# Mutating a nanobody against the toxin YoeB

The target is YoeB from Candidatus Kaiserbacteria, possibly just one domain of it: MIIGYDRTFEKKYAKLSQKVREQFKKRRDLFIQDPYHPLLYNHALHEPYAGCRCISVTGDYRAIFYHVSDSIVRFINIGTHHELFGT

The starting binder is a 120-residue nanobody (VHH): DVQLVESGGGLVQAGGSLGLSCAASGTIRSKNSMGWYRQAPGKQREMVATSLSTGGTYYADSAKGRFTISRDNAKNTVYLQMNSLKPEDTAVYYCNYRIIGVREPGPDYWGQGTQVTVSS

Modelled complex:
């Protein structure tokens, strides 16, 4: 599996605390091995993120991605549930 | 096809310990996840602990620091050591097996379950 990151993800990731960045790396490594592991809560999203999926990073932090192909995933955003899905 | 046989359940006093085991047989893939889930009366089945054949162990928050999952790959067997047991741990404990490293979710395989009862 090849993982890509877009510009929005990289900008937000750089502003995260060291603890949250380390937790994302652990969840990414788990995702590569077992993308449907229960701790990831991997699920499809609806509008405005139709065609994307979400995994849990911490109790509050989420990462949004989509499948480019069967073997390529692209992360497009990361943030708290409120930051990503709140009005 | 995979068959799972759990053992080790029973009645134990609060603060006590209990060990569970689960043996898998049949067509076992080298890249798999084995683990323990539990279901208390009137509640949904929840993950307790998982062990990936590729390495790594993962715990629900309720299990961290009290429960230890381990595995014997040669025997296709997973173990759950439960320490400092509480009445809230009372549930049927189910062994689970899944193939990992696939894009789409594969089928889960489940044992028959073993009852764990923790008296106050």
């Amino acid at each position: 599996m090849i993982i890509g990151y877009d510009r929005t993800f990289e900008k937000k990731y750089a502003k995260l605390s060291q603890k949250v960045r380390e937790q994302f790396k652990k969840r990414r490594d788990l995702f590569i091995q077992d993308p449907y592991h229960p701790l990831l809560y991997n699920h499809a999203l609806h509008e405005p993120y139709a065609g994307c999926r979400c995994i849990s990073v911490t109790g509050d932090y989420r990462a949004i991605f989509y499948h480019v192909s069967d073997s390529i995933v692209r992360f497009i955003n990361i943030g708290t549930h409120h930051e990503l899905f709140g009005t | 096809d995979v068959q799972l046989v759990e053992s080790g359940g029973g009645l134990v006093q609060a603060g006590g310990s209990l060990g569970l085991s689960c043996a898998a047989s049949g067509t076992i893939r080298s890249k798999n996840s084995m683990g323990w889930y539990r279901q208390a009366p009137g509640k949904q089945r929840e993950m307790v602990a998982t062990s990936l054949s590729t390495g790594g162990t993962y715990y629900a928050d309720s299990a961290k620091g009290r429960f230890t999952i381990s595995r014997d790959n040669a025997k296709n067997t997973v173990y759950l050591q439960m320490n400092s047991l509480k009445p809230e741990d009372t549930a049927v404990y189910y062994c689970n097996y899944r193939i990992i490293g696939v894009r789409e979710p594969g089928p889960d395989y489940w044992g028959q379950g073993t009852q764990v009862t923790v008296s106050s």

Numbering runs sequentially along each chain, without an antibody scheme. The target site spans helical residues L30, Q33, P38 and L39, loop residues D34 to H37 and D70, and strand residue H67. The binder meets it with CDR2, CDR3 and framework residue M47.

All structures and outcomes here are computed, and none has been checked at the bench. Each trial mutates the best design so far, called the reference.

## Trial 1: T50Y and R103L

This variant is predicted to associate far less readily than the reference. In CDR2, T50 hydrogen-bonds to target H37. In CDR3, R103 forms a salt bridge with target D70, rests against H67 and makes a backbone hydrogen bond to target Y36. Tyrosine adds bulk and leucine removes the charge, but the variant has no reliable pose, and either could be responsible.

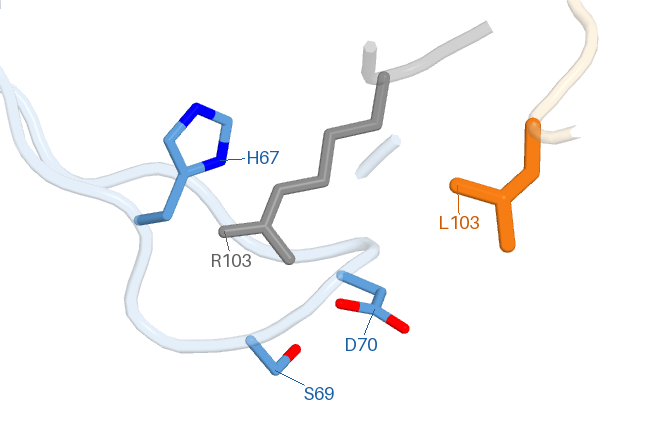
R103L overlaid on the earlier pose near target H67, S69 and D70, with the old side chain gray, the new one orange and target residues blue. Throughout, dashed lines are the polar contacts of just the one model drawn; only those that persist from model to model count as bonds in the text.

## Trial 2: L52Q and P105I

The pair is likely a setback. L52 in CDR2 lies against target Q33, and P105 in CDR3 against target Y36. Glutamine makes the first contact more polar, while isoleucine removes proline's backbone constraint. Either might matter, though the new contacts are uncertain.

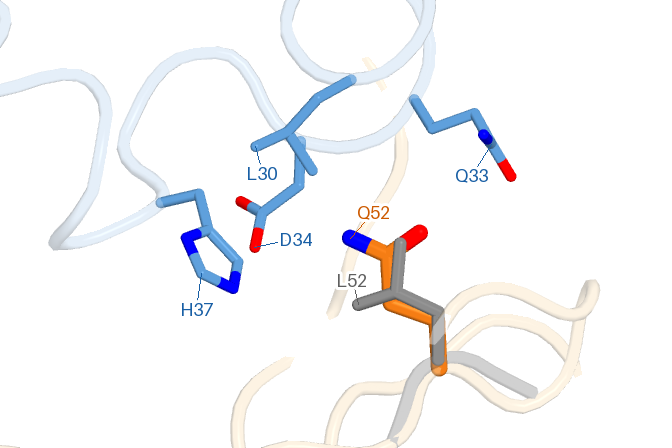
L52Q overlaid on the earlier pose near target L30, Q33, D34 and H37.

## Trial 3: R103S and P105G

Set against the reference, this variant is a weaker predicted binder, with no dependable pose. Serine cannot reproduce the salt bridge to target D70, and glycine has no ring to lay against Y36. CDR3 plausibly becomes floppier too.

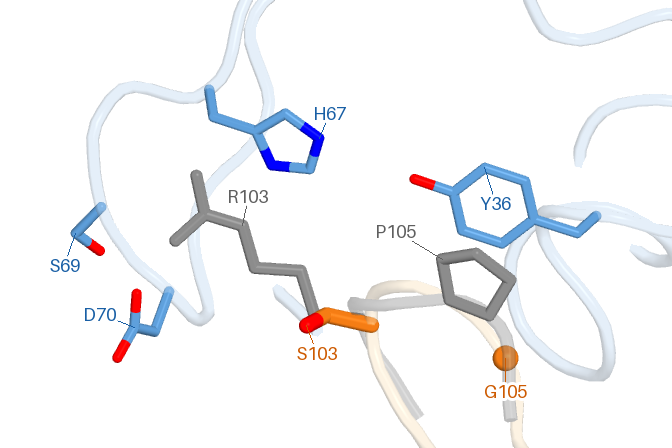
R103S and P105G overlaid on the earlier pose near target Y36, H67, S69 and D70.

## Trial 4: R98T

Predicted affinity drops sharply after R98T. This CDR3 arginine forms a salt bridge with target D34, which short, neutral threonine cannot do. No clear pose emerges, but as a lone mutation it suggests that the charge pair is an anchor.

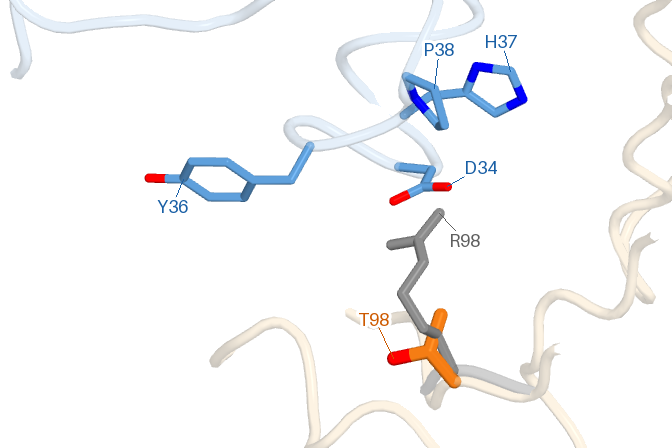
R98T overlaid on the earlier pose near target D34, Y36, H37 and P38.

## Trial 5: G101N

The G101N variant is expected to associate less readily. G101 in CDR3 shares a backbone-to-backbone hydrogen bond with target Q33. Asparagine could in principle keep that bond, and without a trustworthy pose the contacts leave the loss unexplained.

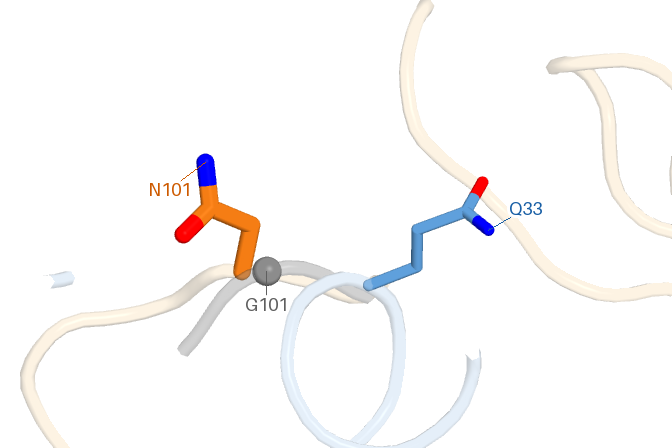
G101N overlaid on the earlier pose near target Q33.

## Trial 6: I100H and R103Q

Together these are likely a major setback. I100 in CDR3 sits against target D34, and histidine replaces it with a polar ring. Glutamine at 103 can hydrogen-bond but has no charge to offer target D70. The pose is unresolved, and the two effects cannot be separated.

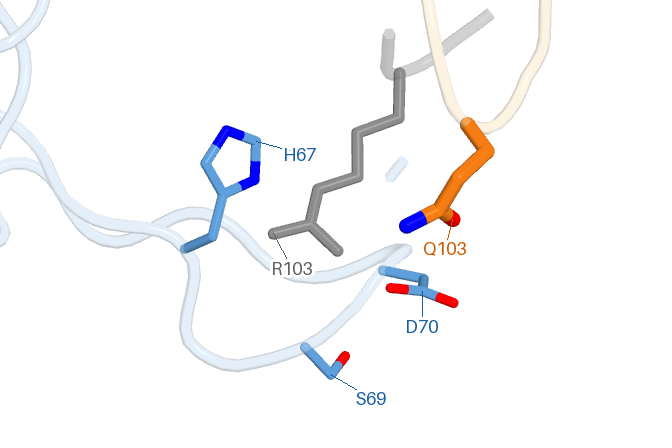
R103Q overlaid on the earlier pose near target H67, S69 and D70.

## Trial 7: S33N

The S33N variant is a much stronger binder in the model. In CDR1, the binder's S33 only grazes target D34, whereas N33 hydrogen-bonds to it. The longer amide probably closes the gap, giving that carboxylate another partner beside R98. S33N enters the reference.

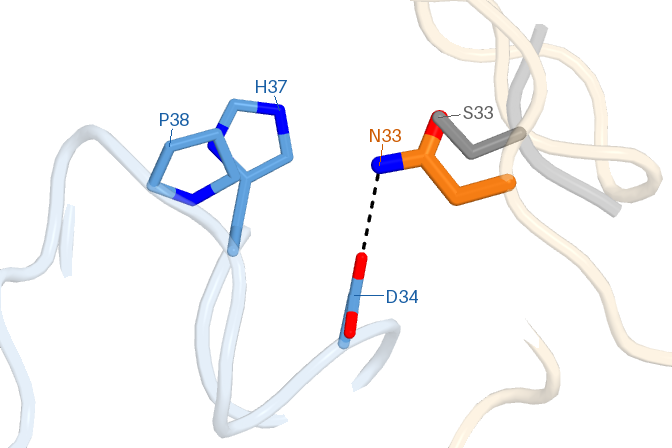
S33N with target D34, H37 and P38.

## Trial 8: L52T

Computed affinity falls steeply with L52T. In the reference, L52 covers both Q33 and D34 of the target. Threonine is shorter and more polar, so it probably cannot fill that space, although its placement is uncertain.

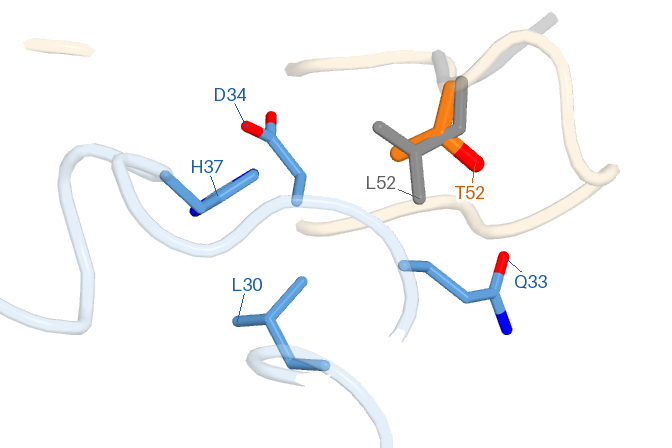
L52T overlaid on the earlier pose near target L30, Q33, D34 and H37.

## Trial 9: I100H and P105I

This variant is predicted to associate far less readily and has no settled pose. It alters two CDR3 contacts, I100 with target D34 and P105 with target Y36. Both large losses involving I100H cast suspicion on histidine, but it is never tried alone.

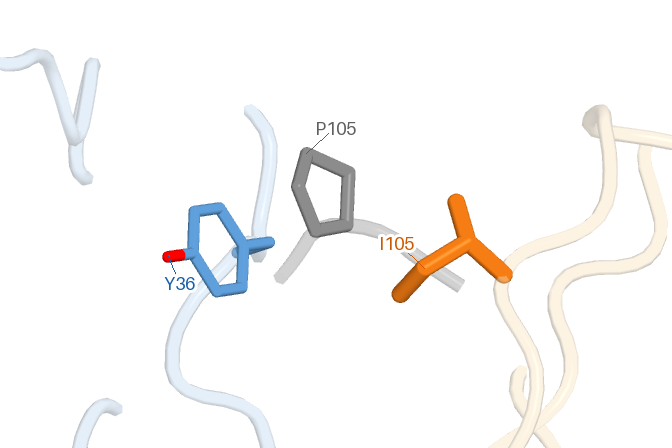
P105I overlaid on the earlier pose near target Y36.

## Trial 10: Y58S and P105G

These mutations are likely a step back. Y58 in CDR2 spreads over target L30, H37 and L39, while S58 offers just a hydrogen bond to H37. G105 no longer holds target Y36. Elsewhere, binder R98 gains contact with Y36 and a hydrogen bond to its backbone, and binder T54 loses its bond to target Q33. The new bonds apparently do not repay what is lost.

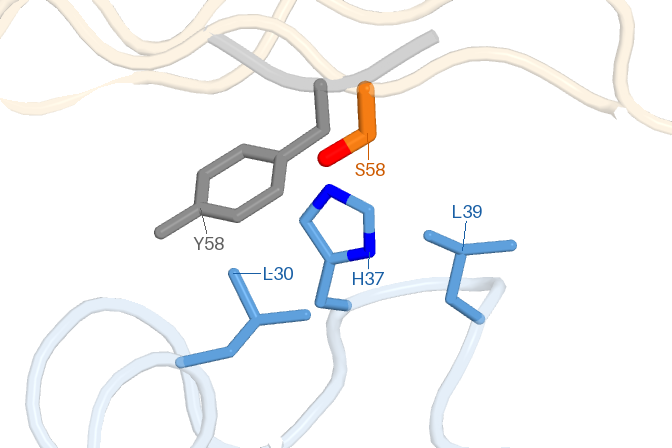
Y58S with target L30, H37 and L39.

## Trial 11: T54S and D108S

Against the reference, this variant is a stronger predicted binder. At CDR2 position 54, serine keeps threonine's hydrogen bond to target Q33. At CDR3 position 108, neither residue contacts the target consistently. The contacts do not explain the gain, though removing a negative charge might suit a site containing D34 and D70. Both mutations carry forward.

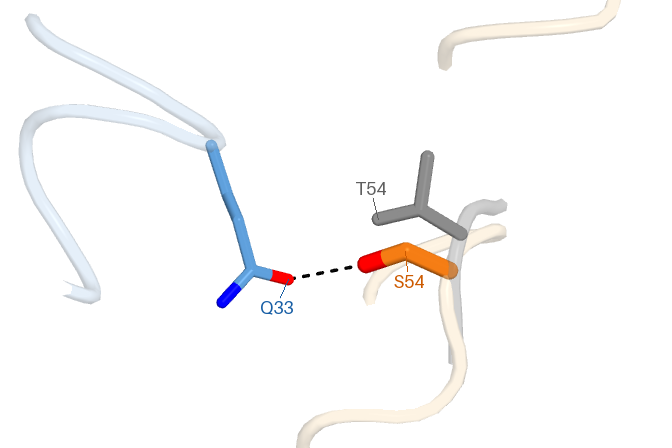
T54S with target Q33.

## Trial 12: N33K

Modelled affinity decreases greatly after N33K. Lysine might seem a natural partner for target D34, yet it replaces N33's hydrogen bond without yielding a credible pose. It may be too long, or be repelled by binder R98, which already pairs with D34.

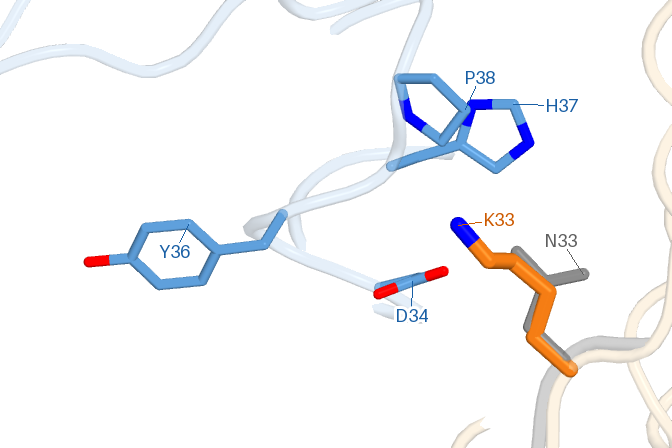
N33K overlaid on the earlier pose near target D34, Y36, H37 and P38.

## Trial 13: R103F and P105R

The variant is expected to associate less readily. F103 keeps the backbone hydrogen bond to target Y36 and still rests against H67 and D70, but loses the salt bridge and a contact with target S69. R105 keeps proline's contact with Y36 and adds a hydrogen bond to its backbone. The missing charge pair is a plausible cause, though the proline is gone too.

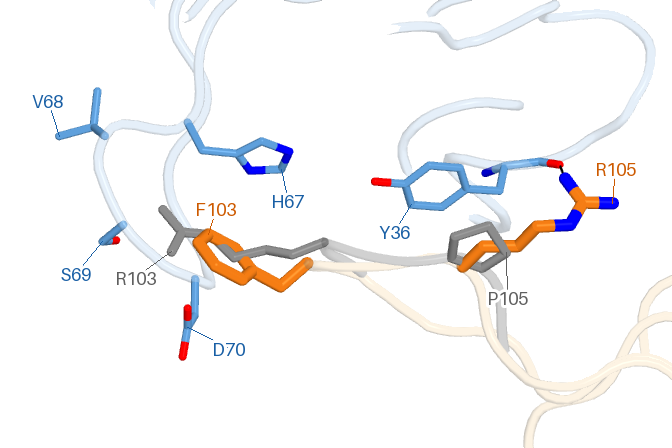
R103F and P105R with target Y36, H67, V68, S69 and D70.

## Trial 14: V102I

V102I is likely a wash. In CDR3, V102 brushes target M1, P35, Y36, H67 and D70, and the larger isoleucine settles against D70. A hydrocarbon contact with an acidic residue seems to add little, and the reference stays unchanged.

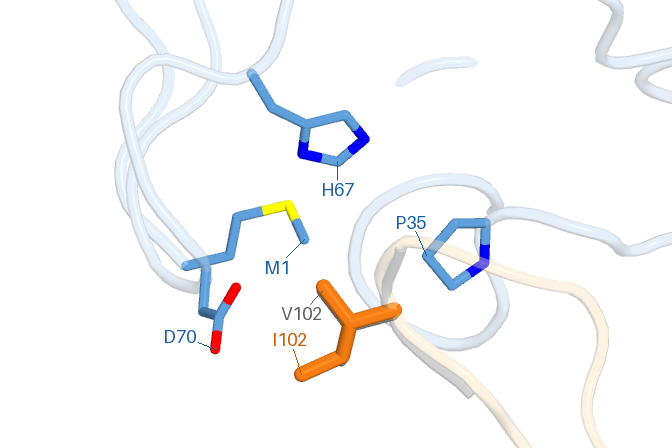
V102I with target M1, P35, H67 and D70.

## Trial 15: G101R and V102I

This pair gives a stronger computed binder than the reference. R101 only skims target P35 and Y36, as G101 does in the reference, while I102 now lies against the hydrophobic target M1. Since V102I alone is neutral, the gain appears to need G101R, perhaps through a shifted loop or added positive charge. Both mutations are kept.

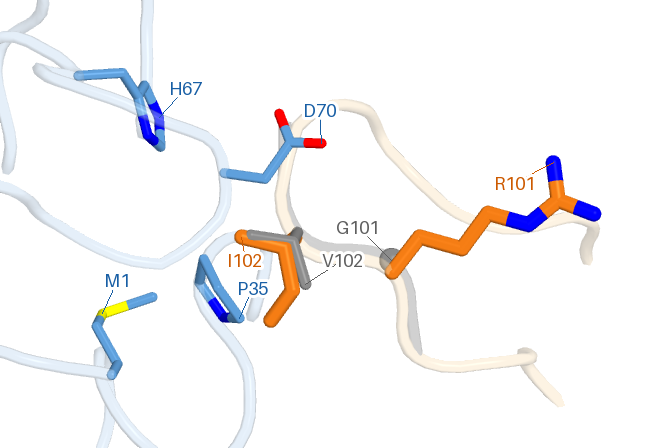
V102I and G101R with target M1, P35, H67 and D70.

## Trial 16: I100S

Predicted affinity decreases with I100S. Serine hydrogen-bonds to target D34, where isoleucine makes a nonpolar contact. With binder N33 and R98 already engaging D34, covering it may be worth more than another polar partner.

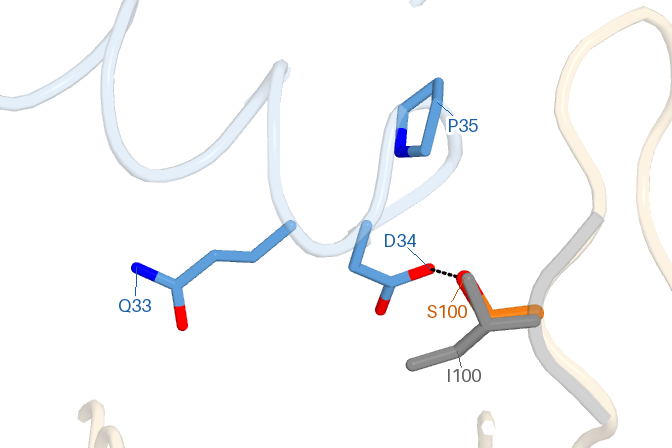
I100S with target Q33, D34 and P35.

## The final design and what the target wants

The best design comes from trial 15 and carries S33N, T54S, G101R, V102I and D108S. Its interface is modelled with confidence, and it is predicted to bind far better than the start.

Final sequence: DVQLVESGGGLVQAGGSLGLSCAASGTIRSKNNMGWYRQAPGKQREMVATSLSSGGTYYADSAKGRFTISRDNAKNTVYLQMNSLKPEDTAVYYCNYRIIRIREPGPSYWGQGTQVTVSS

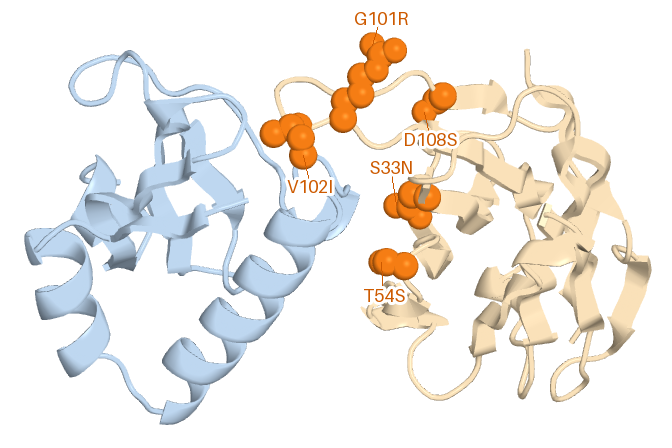
The final complex, with the target pale blue, the binder pale orange and side chains that differ from the start as orange spheres.

The predictions favor a binder that surrounds target D34 with three kinds of side chain: N33 for a hydrogen bond, R98 for a salt bridge and I100 for nonpolar cover. Binder L52 fills the space over target Q33 and D34, with a small hydroxyl at 54 bonding to Q33.

Further support, less cleanly tested, comes from binder R103 pairing with target D70, P105 against Y36, T50 bonding to H37, and aromatic Y58 across L30, H37 and L39. Binder M47, never varied, covers target P38 and L39. R101 with I102, and S54 with S108, are favored as pairs.

The predictions argue against lysine at binder position 33, asparagine at 101, threonine at 52 or 98, and serine at 100. Every variant replacing R103 or P105 also fares worse, though always with a second mutation. Above all, avoid trading a well-fitting nonpolar contact for a hydrogen bond on the assumption that the bond must be better.